Interviewer: The target is a DUF1643 domain-containing protein from Flavobacterium: MSKPIYKHQDFIINKDYERTEQKRYWLELTINNDCTENIIVIMKNPSRATLEVSDKTVFNVCNYIFKNKNDRAELKNIGKIIILNLIPFYETYSKELVALKDEIIDLANLEVIKNYTSKDSRVIIA

The starting minibinder is: MDDRFKEAIIIAAIFMDAEEEIEYEVYENDPEKRKEAEEKYEKYEKMMDKMQKLFIEFIQDENSGDKEAADEKLKKLQELAKEMKKLLAN

Folding the sequences together gives this model.
């Protein structure tokens, strides 16, 4: 049995990220260049989502936001969906590291979270 | 200051890890065990809702410099993490 492959939806008009070989710090998905607000989605850790391939969580969050955008005032002006992670290591590397508390906390990742989250930021945990 | 943020992150990760464990239990074939798992999942969902709200408020309080409010949220997160650990132990 193979895992499903999730492609980024056609309504995503731009994708960008900052990553290394083993870590991803942020993924920006642009859905409307005329909308000025961001929604911040914090996941536990990155999975297979890249510029070319999505994952189940990212796919579902993007669907929710896009499908409800016109019906929900709080979503109407969202132009970017920004994916952050509690733990920046990709899922394969992070499963054994959760028990090693101090080794999984990445100071650069903490700064990324701080920089994206302001008092007025719209943030959800996925 | 970074230590408080790190602790909040670890608490949130505990909750997100627990979701996978508890969600798997709901597919139990034994009706009595499945009922127990469904009740456990309902408790988890209520605790997860509280954790999400507290975590987001904590981040916002920390970023605004409101140390007293951030401390209050962190203490509540710590208590909620203790409750989650008890739930997982059952």
């Amino acid at each position: 049995m193979s895992k499903p492959i999730y492609k980024h939806q056609d309504f995503i008009i731009n994708k960008d990220y900052e990553r290394t070989e083993q870590k991803r710090y942020w993924l920006e998905l642009t859905i409307n260049n005329d909308c000025t607000e961001n929604i911040i989605v914090i996941m536990k850790n990155p999975s297979r989502a890249t510029l070319e391939v999505s994952d189940k969580t990212v796919f579902n969050v993007c669907n929710y936001i896009f499908k409800n955008k016109n019906d929900r005032a709080e979503l109407k002006n969202i132009g970017k969906i920004i994916i952050l992670n509690l733990i920046p290591f990709y899922e394969t590397y992070s499963k054994e590291l959760v028990a090693l508390k101090d080794e999984i906390i990445d100071l650069a990742n903490l700064e990324v979270i701080k920089n994206y989250t302001s008092k007025d930021s719209r943030v959800i945990i996925a | 200051m970074d230590d408080r943020f790190k602790e909040a992150i670890i608490i949130a990760a505990i909750f997100m890890d627990a979701e996978e464990e508890i969600e798997y239990e709901v597919y139990e074939n034994d009706p009595e065990k499945r009922k127990e798992a469904e009740e456990k999942y309902e408790k988890y969902e209520k605790m997860m809702d509280k954790m999400q709200k507290l975590f987001i408020e904590f981040i916002q309080d920390e970023n605004s410099g409101d140390k007293e409010a951030a401390d209050e949220k962190l203490k509540k997160l710590q208590e909620l993490a203790k409750e989650m650990k008890k739930l997982l132990a059952n």

Where do they meet?

Designer: The binder's first two helices cover a largely hydrophobic patch, including the target's strand residues M43 and I125, loop residues L86 and I105, and helical L110 and I113. Target lysines K44, K101 and K114 offer charged partners. Every structure and binding outcome here is a model's prediction, not an assay measurement.

Interviewer: Every swap is in the binder. What about D to Q at position 17, where the first helix forms a salt bridge with target K44?

Designer: Predicted binding is stronger, making this the incumbent. Q17 hydrogen-bonds to K44 and reaches target S94, while binder E20 takes up a salt bridge with K44. The longer side chain probably spans this polar spot better.

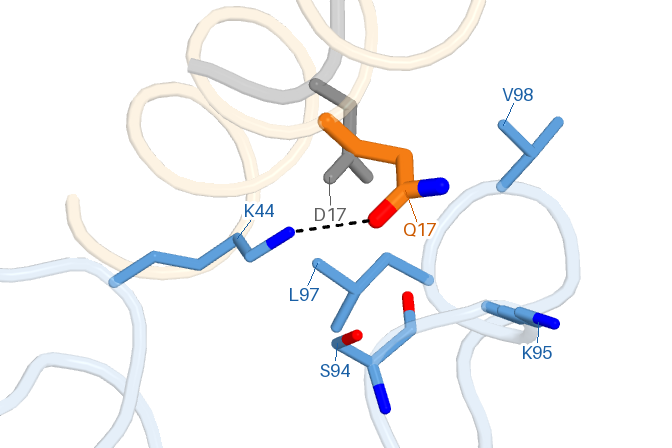
D to Q at position 17 near target K44 and S94, with the old side chain gray, the new orange and target residues blue. Throughout, dashed lines are the polar contacts of just the one model drawn; a bond that most other predictions lack is treated as absent in the text.

Interviewer: And M to G at position 1, with E to L at 21? M1 rests on target L107 and L110; E21 has no lasting partner.

Designer: Predicted affinity is about level, so the incumbent stays. G1 loses those contacts and L21 only grazes target L97. The terminal methionine seems dispensable.

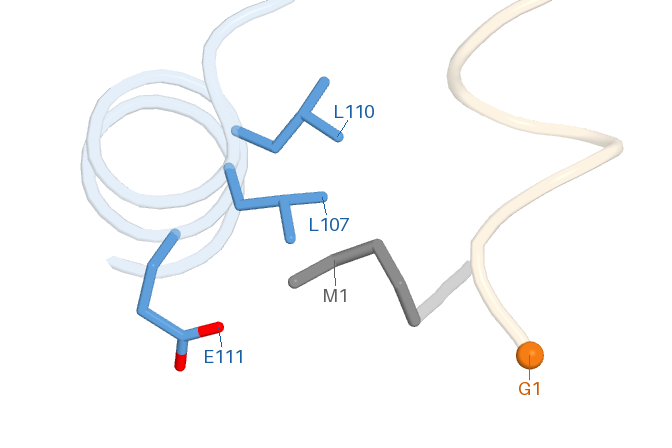
M to G at position 1, near target L107 and L110.

Interviewer: Take D to G at position 2, A to G at 13, F to R at 55 and I to V at 56. D2 pairs with target K114, A13 brushes K44, L86 and I87, F55 covers L86 and I125, and I56 meets V123.

Designer: A large predicted loss, with no reliable docking. Glycines may loosen the helix, and arginine puts charge against hydrophobic residues, but the effects can't be separated.

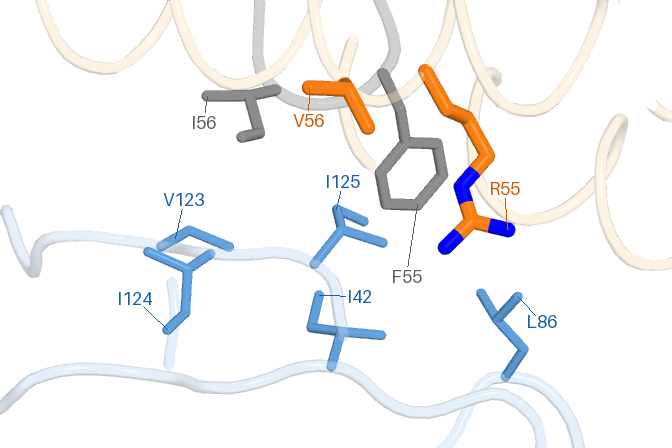
F to R at position 55 and I to V at 56, near target L86, V123 and I125.

Interviewer: How about F to A at position 5, E to L at 20 and I to M at 59? F5 lies against target I113 and K114, E20 pairs with K44, and I59 touches T117.

Designer: The mutant is less likely to bind, by the model, and its placement is uncertain. Losing the ring or the salt bridge could be responsible.

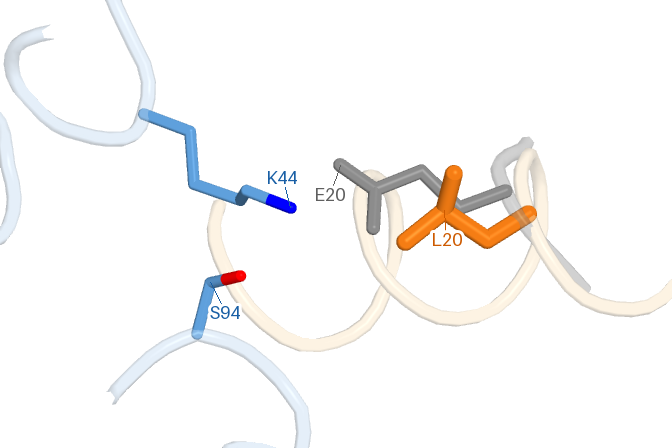
E to L at position 20, overlaid on the incumbent's pose near target K44 and S94.

Interviewer: And Q to N at position 60, which has no regular contact in the incumbent?

Designer: Predicted binding holds steady, and the swap is dropped. N60 finds no partner either, so amide length seems unimportant here.

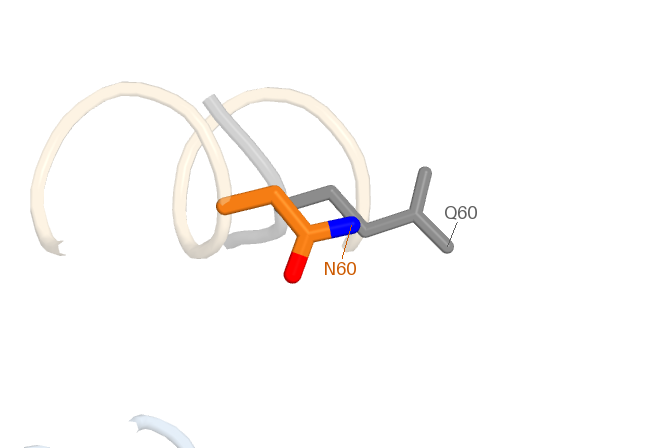
Q to N at position 60, with no target residue close enough to draw.

Interviewer: Consider F to I at position 5, K to F at 6 and M to R at 16. F5 meets target I113 and K114, K6 meets I105, and M16 nestles among M43, K44, L86 and I125.

Designer: Predicted affinity is far lower, with no dependable pose. Arginine in a greasy pocket beside a lysine is a plausible culprit, though not an isolated one.

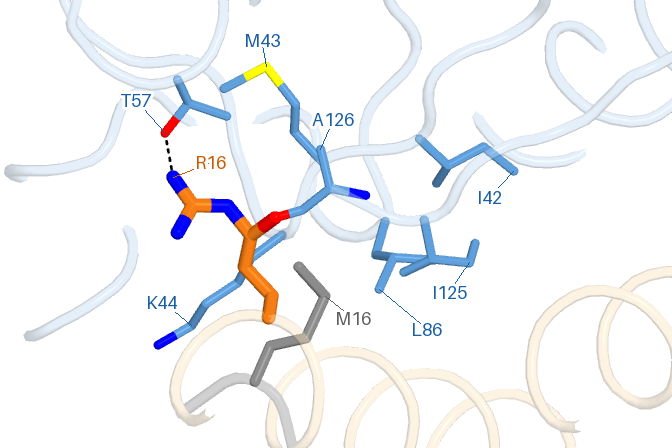
M to R at position 16, among target M43, K44, L86 and I125.

Interviewer: What does D to I at position 2 do alone, given D2's salt bridge with target K114?

Designer: Predicted binding is weaker. I2 only skims target L110 and K114, so in this setting it apparently gives up a charge pair for little packing.

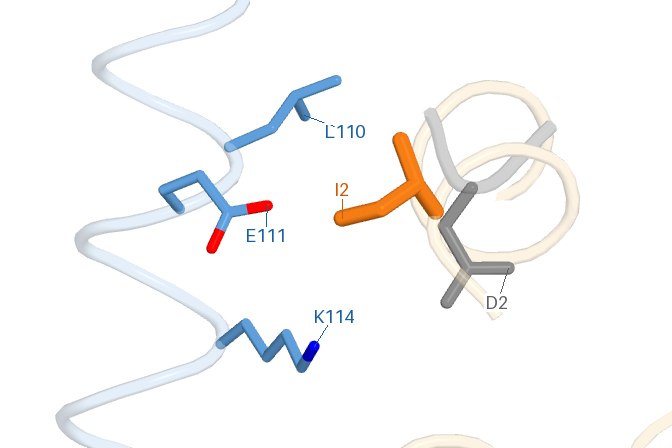
D to I at position 2, near target L110 and K114.

Interviewer: And I to Y at position 10, which sits against target I105?

Designer: There is no clear predicted change, and the incumbent stands. Y10 leans on target K101 instead, perhaps an even trade.

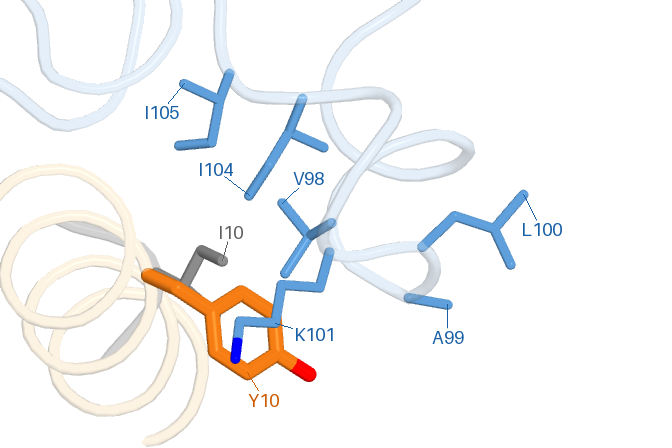
I to Y at position 10, near target K101 and I105.

Interviewer: What of F to K at position 5 and E to Q at 20? F5 contacts target I113 and K114, and E20 pairs with K44.

Designer: A predicted loss, and the model can't place the binder with confidence. Lysine may be repelled by K114, and glutamine cannot form a salt bridge; either could matter.

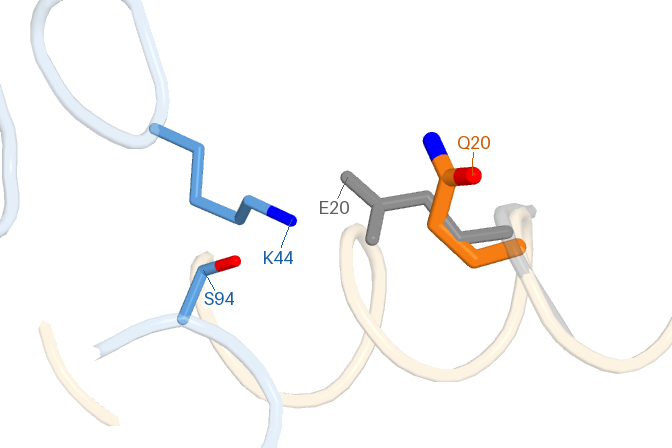
E to Q at position 20, overlaid on the incumbent's pose near target K44 and S94.

Interviewer: Now D to I at position 2, I to T at 9, I to Y at 10 and Q to S at 52. D2 pairs with target K114, I9 touches L86, I105 and L110, I10 touches I105, and Q52 touches I125.

Designer: Predicted affinity is higher, and all four are carried forward. I2 now settles on target L107 and L110. Y10 hydrogen-bonds to the target's V98 backbone and packs against V98, K101 and I105. T9 and S52 keep their predecessors' partners, and binder E7 gains a salt bridge with K101. Neither I2 nor Y10 helps alone, so the smaller residues at 9 and 52 may let the helices seat differently.

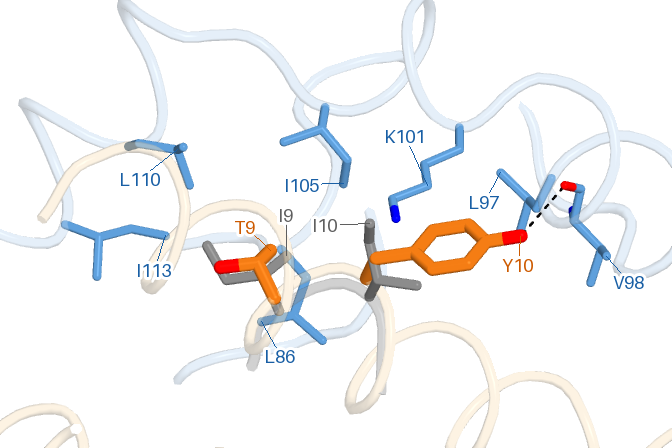
I to T at position 9 and I to Y at 10, near target L86, V98, K101 and I105.

Interviewer: And E to D at position 21, with P to E at 31? Neither has a stable target contact.

Designer: This mutant is more likely to bind, by the model, and becomes the incumbent. Neither new residue engages the target. Binder Y10 shifts from target V98 to L97, and I2 leaves L110, but the contacts don't explain the gain.

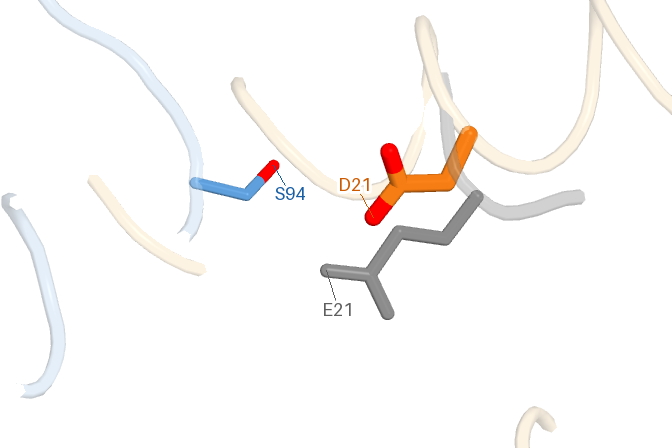
E to D at position 21, near target S94.

Interviewer: What about E to K at position 32 and Y to K at 41, second-helix residues without target partners?

Designer: Predicted affinity is much the same, so neither is kept. Both lysines stay off the interface, where added charge seems tolerated.

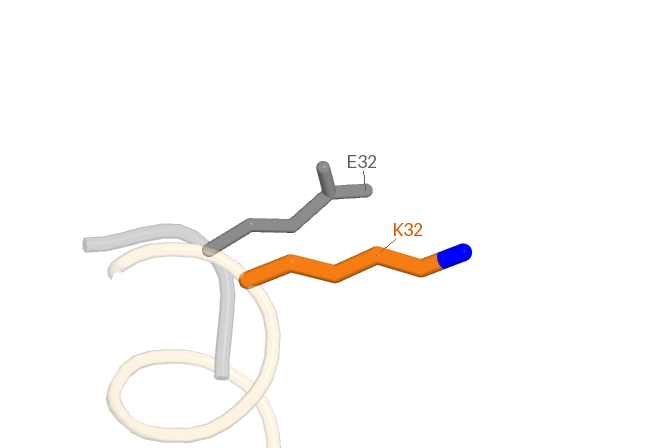
E to K at position 32, with no target residue in drawing range.

Interviewer: Take A to M at position 12, I to L at 59 and E to I at 62. A12 touches target L86, I59 touches T117, and E62 just reaches K114.

Designer: A predicted gain, giving a new incumbent. L59 packs against target I113 and I62 against K114, while M12 only brushes L86 and I125. Binder I14 picks up target L97, though K6 loses a salt bridge with target D102. Wider hydrophobic coverage of the target's helix may help, but no swap can be credited alone.

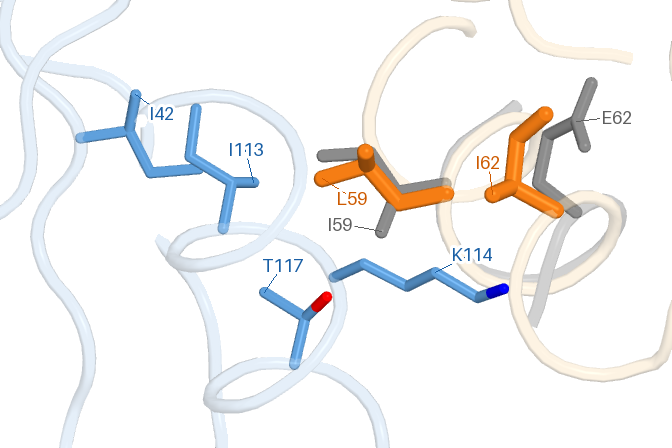
I to L at position 59 and E to I at 62, near target I113, K114 and T117.

Interviewer: And F to Y at position 5, with E to L at 20? F5 now rests on target L110 and I113, and E20 hardly reaches K44.

Designer: Predicted binding is much weaker. Y5 keeps L110 but loses I113, and L20 has no partner. Binder Y10 slides from target L97 toward V98 and I104, and A13 leaves L86. The hydroxyl may fit poorly in this hydrophobic spot and displace the helix, though L20 could contribute.

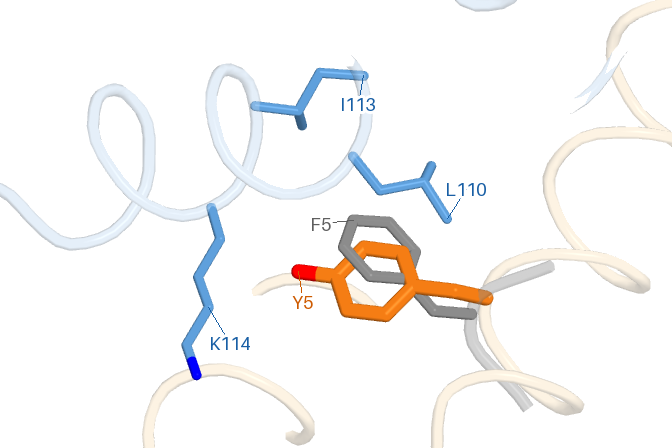
F to Y at position 5, near target L110 and I113.

Interviewer: How does K to L at position 40 fare? K40 has no steady partner on the target.

Designer: Predicted binding is essentially unchanged, and the incumbent remains. L40 has none either, so its hydrophobicity presumably goes unused.

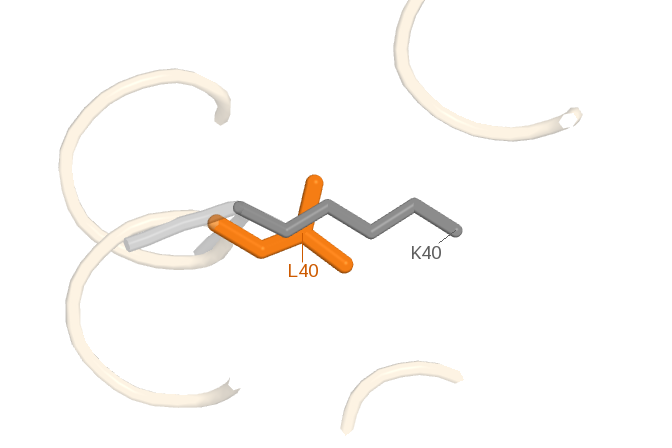
K to L at position 40, with no target residue near enough to show.

Interviewer: And E to K at position 32, with E to Q at 38, both off the interface?

Designer: Again no real predicted change, and neither is adopted. Both remain unengaged, suggesting these charges matter little.

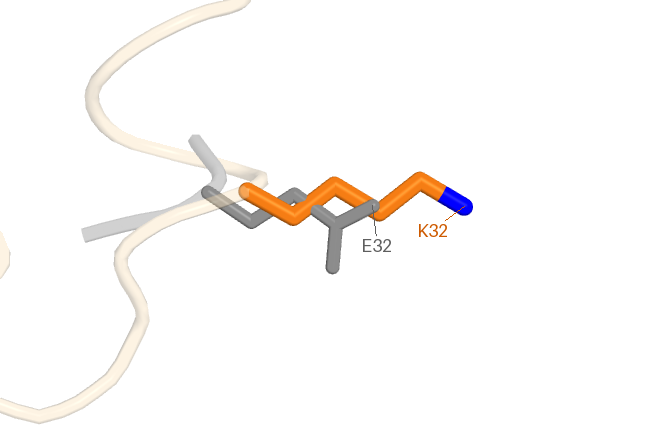
E to K at position 32, with no target residue close enough to appear.

Interviewer: Which design is best overall?

Designer: The incumbent that introduced M12, L59 and I62. It has a confident modelled interface and far stronger predicted binding than the start: MIDRFKEATYIMAIFMQAEEDIEYEVYENDEEKRKEAEEKYEKYEKMMDKMSKLFIEFLQDINSGDKEAADEKLKKLQELAKEMKKLLAN

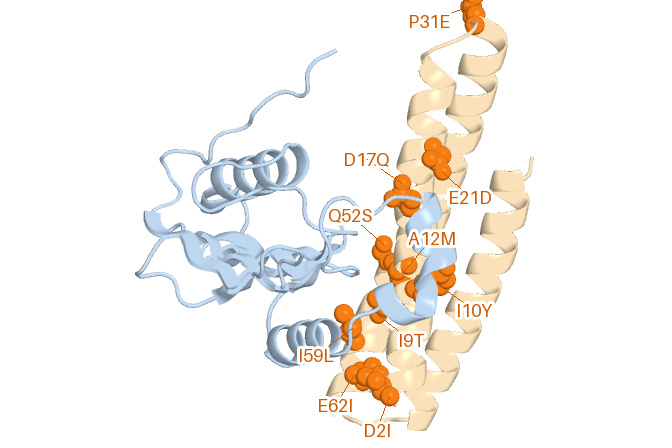
The final complex, with the target pale blue, the binder pale orange and side chains that differ from the start as orange spheres.

Interviewer: What does this target want from a binder?

Designer: The predictions favor a hydrophobic core: binder F5 on target L110 and I113, M16 on M43 and I125, F55 on L86, and I56 on V123 and I125. L59 and I62 extend it along target I113 and K114. Around it, they favor neutral hydrogen-bonding side chains: binder Q17 to target K44 and S94, Y10 to the L97 backbone, and N63 to T117. Of these, only Q17 shows a predicted gain alone; I2 and Y10 are favored together with the smaller T9 and S52.

The predictions argue against arginine at binder positions 16 and 55, glycine at 2 and 13, and replacing F5 or E20, though each comes only with other swaps. Away from the interface, most swaps make little predicted difference.